Student: The site's most distinctive residue is a phenylalanine, set among leucines in a glycine-rich loop of a bacterial PRC-barrel domain-containing protein. Here is that target: MIWTAFAIVLTTGAVLATDPALPQAGVQLVKVDLSVVAKGYRMSRLIGSNVINDKNEKIGTVDDVVADKDKKQLSFAVLQVGGFLGLGGRLVAVPFDSLVIDDTGQKITLPGASKDELKKLSEFNYPA

And here is the starting design, a 63-residue minibinder: DEFLEQYSPLMQRRLLASGDEFRAHRREHGRLPDKAQENAIVRKHGVSVADHERIKARHAAAQ

How do they meet?

Tutor: Every structure and binding outcome here is a computed prediction, with no experimental measurement behind it. That phenylalanine is the target's F84, and the binder's F3, L4, I55, K56 and H59 gather around it. The binder's F22 lies against G86 and L87 of the same target loop, while its R23, R26 and R27 reach the area around target D63. Each candidate is compared with the parent, the best design so far.

Student: The first candidate is S18M, in the binder's second helix, where serine has no lasting contact with the target. What happens?

Tutor: Predicted binding is about the same, so the parent stays. Methionine finds no partner either, which probably leaves its greasy side chain nothing to contribute.

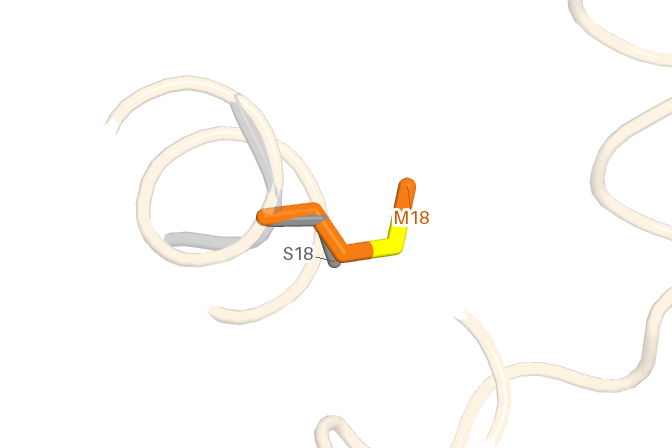
S18M, with no target residue near enough to draw; close-ups show old side chains in gray, new ones in orange and target residues in blue. Throughout, dashed lines are the polar contacts of just the one model drawn; the text counts only contacts that most of the models share.

Student: What about L32D? That leucine sits in a binder loop and rests against target L87 and G88.

Tutor: This candidate is predicted to bind better and becomes the parent. Aspartate gives up the packing but hydrogen-bonds to the backbone of G88. Elsewhere, binder R27 gains a salt bridge with target D64, and binder L4 leaves F84. Glycine leaves its backbone accessible, so a short hydrogen-bond acceptor may suit this spot more than a hydrocarbon does.

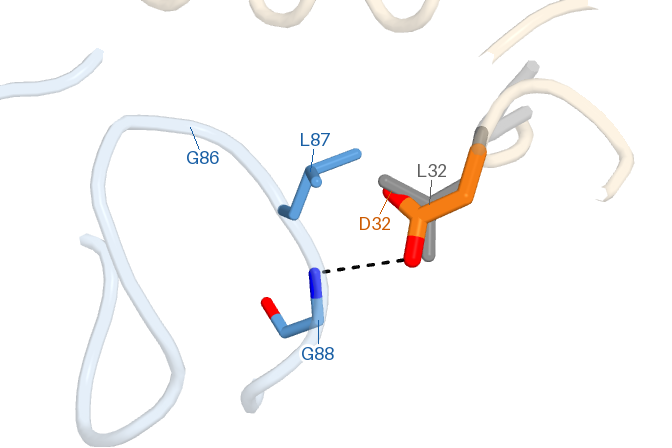
L32D beside target G86, L87 and G88.

Student: F3P changes the first helix, where the binder's phenylalanine meets target F84.

Tutor: It is predicted to bind worse. Proline makes no stable contact. Binder L15 picks up target L85 and binder R26 pairs with target E123, but R23 and R27 lose their packing on target D63 and salt bridge to D64, respectively. Losing the contact between the aromatic rings is a likely cause.

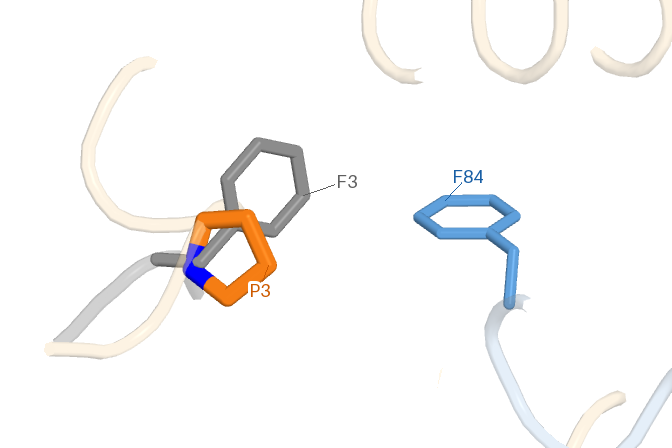
F3P with target F84.

Student: And L10E, at a second-helix leucine that doesn't engage the target?

Tutor: The prediction hardly moves. Glutamate also stays clear of the target, so the added charge seems to have nothing to act on.

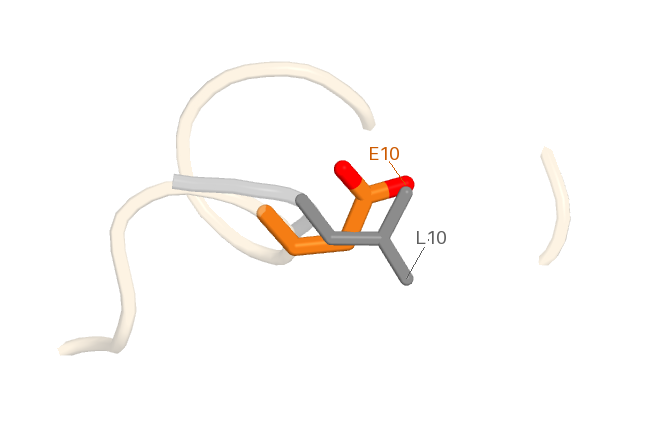
L10E, with no target residue within drawing range.

Student: I55V shortens a fourth-helix side chain that leans on target F84. How does it fare?

Tutor: It is predicted to bind about as well as the parent, which is kept. Valine still reaches F84, though binder K56 no longer does. Apparently a slightly smaller branched hydrocarbon can do the same job.

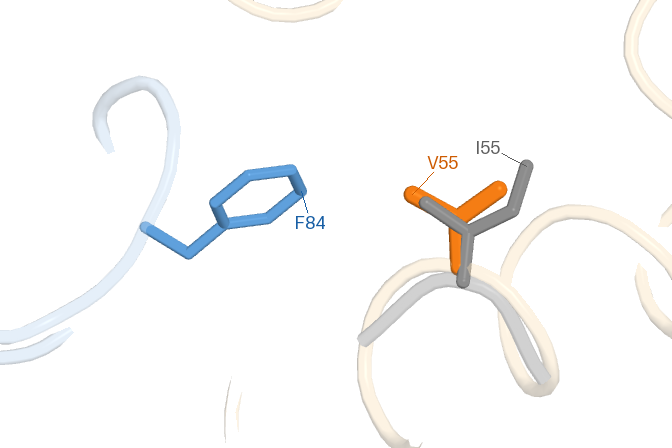
I55V next to target F84.

Student: F22Y adds a hydroxyl to the second-helix ring lying against target G86 and L87.

Tutor: That candidate is predicted to bind far worse. It has no reliable modelled pose, so its contacts can't be read. One possibility is that the ring fits too closely against the loop to leave room, or a hydrogen-bond partner, for the hydroxyl.

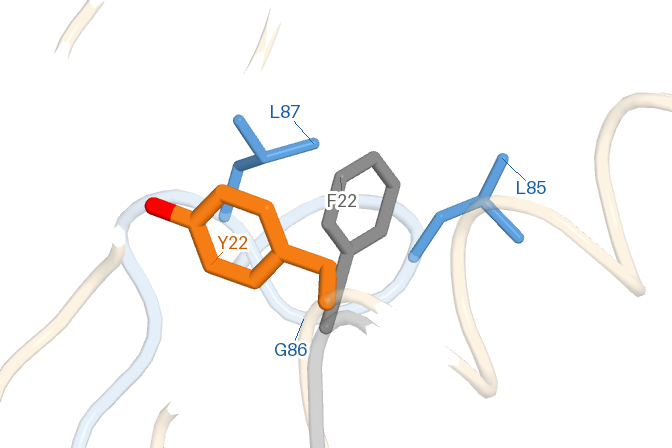
F22Y with target L85, G86 and L87.

Student: Its neighbor, R23, packs against target D63. What does R23N do?

Tutor: Worse binding is predicted. Asparagine only grazes target D63, Q80 and G86. The binder's other arginines rearrange: R26 gains a hydrogen bond to Q80 but loses the one to G88, and R27 moves its salt bridge from D64 to D63. Arginine's length and positive charge probably suit this acidic patch and help keep its neighbors in place.

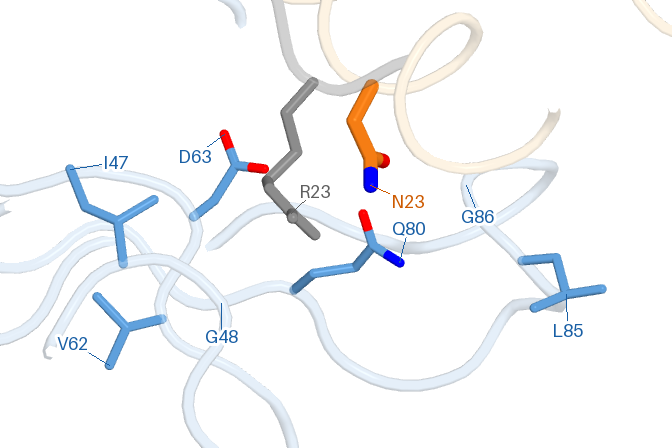
R23N amid target I47, G48, V62, D63, Q80, L85 and G86.

Student: D1S alters the binder's first residue, which forms a salt bridge with target K58.

Tutor: Binding is predicted to be essentially unchanged. Serine loses the bridge and just brushes target N50, while binder R26 gains a bridge to target E123. A charge pair at a flexible chain end may be worth little, or the new pair may compensate.

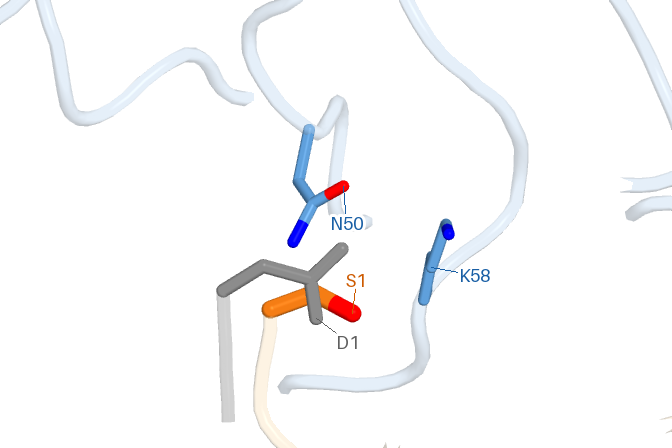
D1S near target N50 and K58.

Student: R58E reverses a charge in the binder's fourth helix, at an arginine with no regular target partner.

Tutor: The candidate comes out level with the parent in predicted binding. Glutamate has no partner either, presumably why the reversal matters little. Some packing shifts elsewhere, including binder L4 moving from target L85 to F84, without a net benefit.

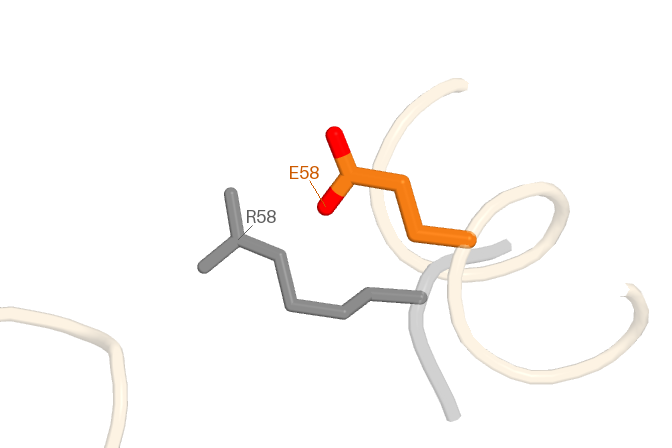
R58E, with no target residue close enough to show.

Student: How about H29K? The histidine ends the second helix and only skims target A128.

Tutor: Lysine is predicted to bind better, so the parent now carries L32D/H29K. It too only skims A128, and the contacts don't explain the gain. A128 ends the modelled target chain, so attraction to its terminal carboxylate is conceivable, but that is a guess.

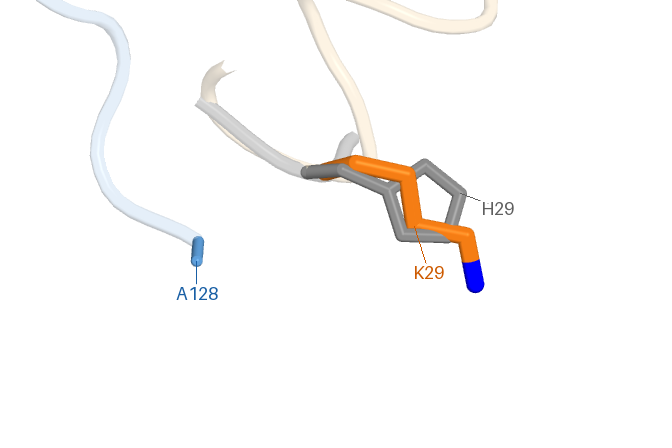
H29K beside target A128.

Student: G30Q comes right after that helix, at a loop glycine lightly touching target N125, Y126 and A128.

Tutor: Here the prediction is for far worse binding, and no trustworthy pose emerges. Glycine can adopt backbone angles that other residues find costly, and it takes up little space. Glutamine might distort the turn or crowd the target's tail near Y126.

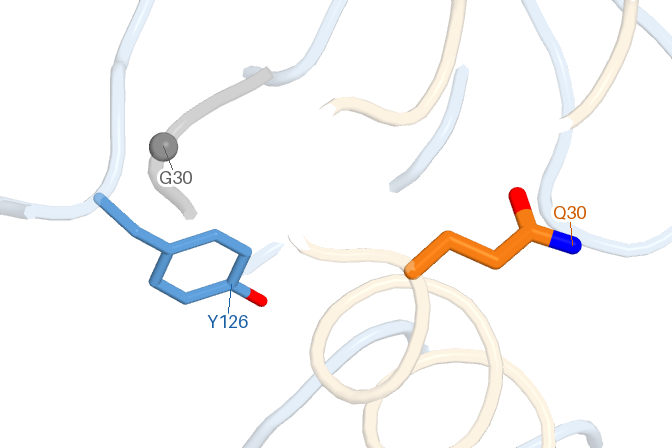
G30Q laid onto the parent's pose, with target Y126.

Student: F3V puts a small hydrocarbon in place of the binder ring that contacts target F84.

Tutor: The candidate is predicted to bind worse. Valine fails to hold any contact with the target, perhaps because it lacks the ring's reach and broad face.

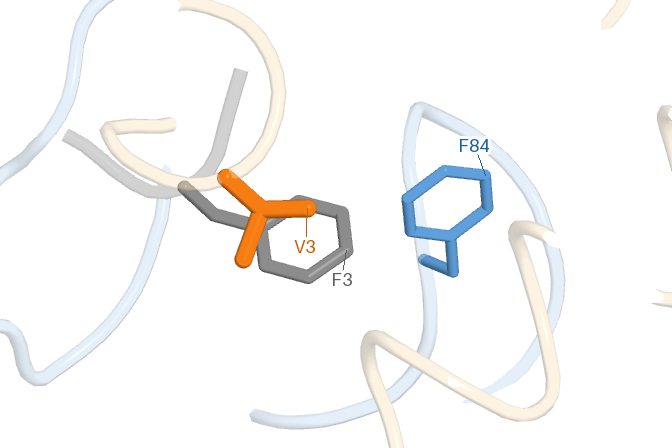
F3V with target F84.

Student: And F3K, replacing that same partner of F84 with a long, charged side chain?

Tutor: It too is predicted to bind worse than the parent. Lysine doesn't settle on the target. Binder E2 moves against F84 and L85, and binder L15 reaches L85, but L4 loses L85 and both R23 and R26 lose contacts with target D63. Length alone seems no substitute for the ring.

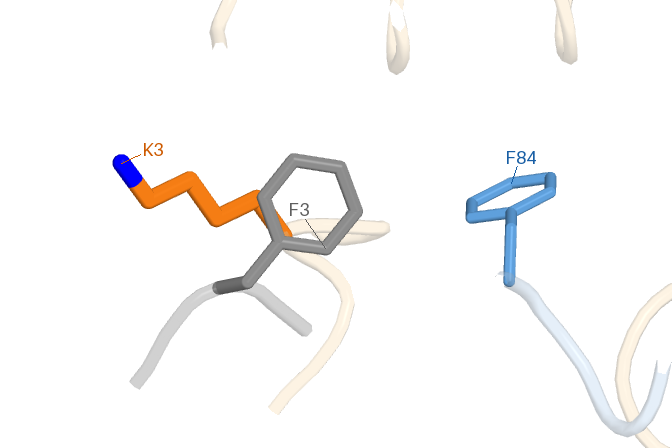
F3K with target F84.

Student: R26K keeps a positive charge in the second helix. In the parent, this arginine forms a salt bridge with target D63, hydrogen-bonds to the backbone of G86 and G88, and lies against L91 and Y126.

Tutor: With lysine, the design is predicted to bind worse. Those contacts survive except for the hydrogen bond to G88. Arginine's broad, flat guanidinium group can donate hydrogen bonds across a wider span, which probably lets it hold the acid and both glycines together.

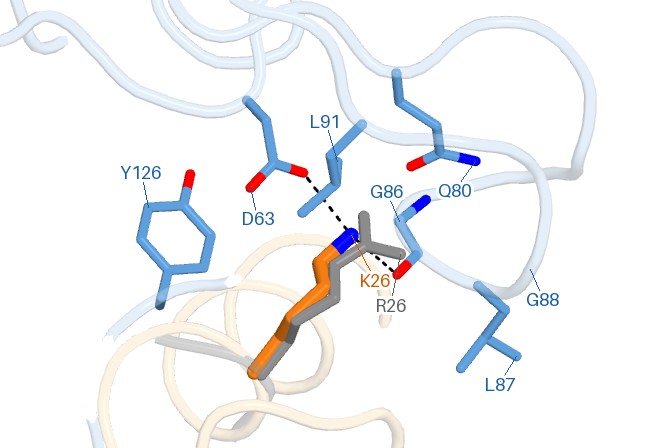
R26K among target D63, Q80, G86, L87, G88, L91 and Y126.

Student: What of E28R, in the same helix, where glutamate makes glancing contact with target P127 and A128?

Tutor: There is no appreciable change in predicted binding. Arginine merely brushes A128, so this position seems too peripheral for its charge to count.

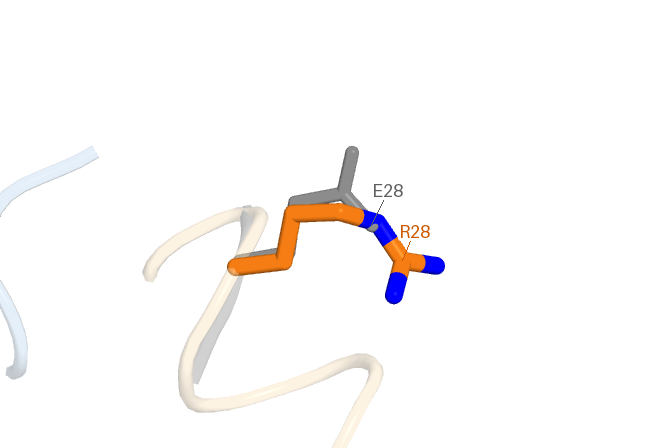
E28R, with no target residue near enough to be drawn.

Student: F3M offers target F84 a long, flexible, nonpolar side chain in place of the phenylalanine it touches.

Tutor: Methionine is predicted to bind worse. It keeps no steady contact, and a new hydrogen bond from binder Q63 to the backbone of target G83 doesn't make up the difference. Proline, valine, lysine and methionine all lose F84, which suggests that the aromatic shape matters.

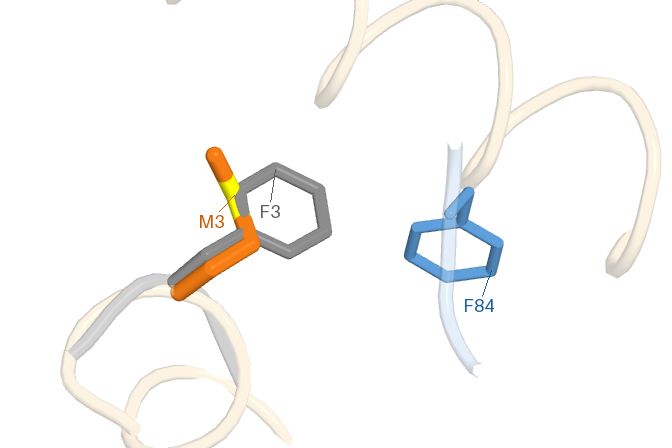
F3M with target F84.

Student: Next door in the first helix, binder L4 rests on target L85. What follows from L4I?

Tutor: The two are predicted to bind similarly, and the parent stands. Isoleucine contacts F84 instead of L85, plausibly trading one nonpolar contact for a comparable one.

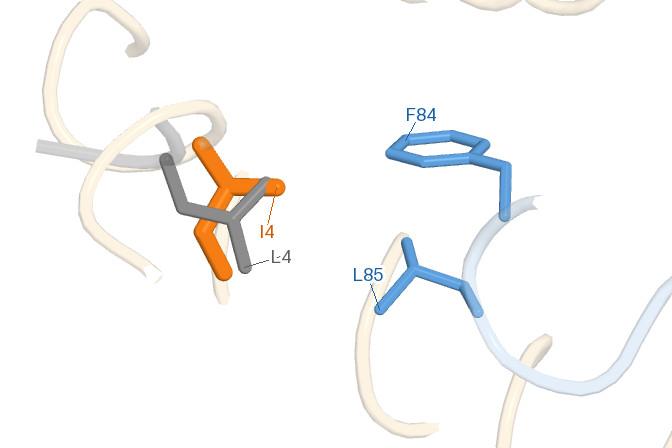
L4I beside target F84 and L85.

Student: H59F changes a fourth-helix histidine that sits against target F84.

Tutor: This mutation is predicted to make the design bind worse. Phenylalanine still meets F84, and binder R26 gains a hydrogen bond to target Q80, so the contacts give no clear reason. Histidine's smaller, more polar ring may simply fit this spot more comfortably.

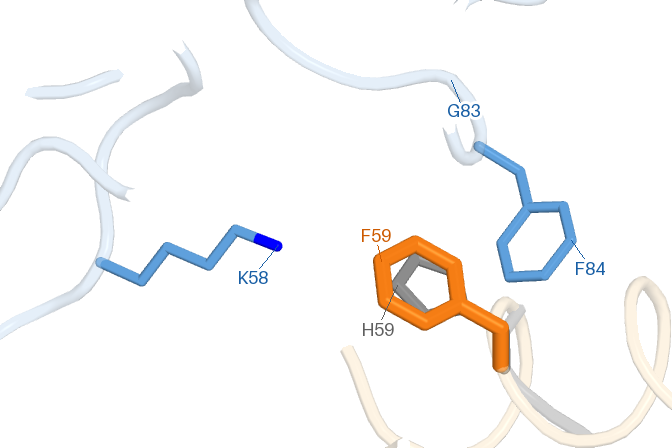
H59F with target K58, G83 and F84.

Student: Which design comes out on top?

Tutor: The one carrying L32D/H29K, which is predicted to bind far better than the start, with a confidently modelled interface. Its sequence is: DEFLEQYSPLMQRRLLASGDEFRAHRREKGRDPDKAQENAIVRKHGVSVADHERIKARHAAAQ

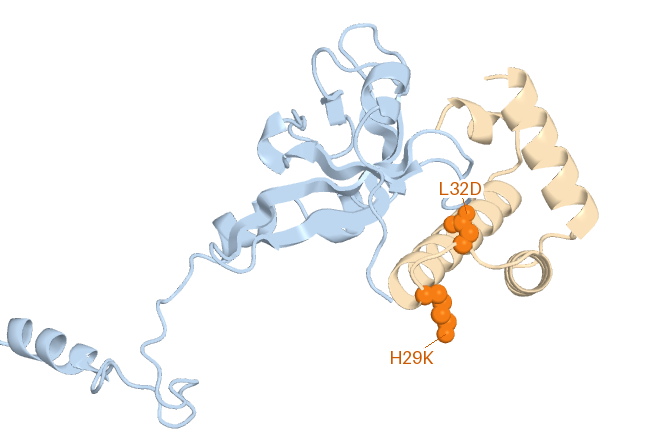
The whole final complex, with the target in pale blue, the binder in pale orange and the side chains changed from the start as orange spheres.

Student: So what does this target want from a binder?

Tutor: The predictions favor covering the nonpolar side chains of its glycine-rich loop while hydrogen-bonding to the backbone. For target F84, they favor phenylalanine at binder position 3, histidine over phenylalanine at 59, and branched hydrocarbons at 4 and 55, where there is some latitude. Against target G86 and L87 they favor phenylalanine at 22, and for the backbone of G88, aspartate at 32.

The target's acidic D63 and D64 are met by arginines at binder positions 23, 26 and 27, though 27 is never varied. Near the target's tail, the predictions prefer lysine at 29 and glycine at 30, while binder positions 1, 10, 18, 28 and 58 tolerate the mutations tried. Above all, they argue against a hydroxyl on the ring at 22 or glutamine at 30, and also against removing the ring at 3 or shortening the arginines at 23 and 26.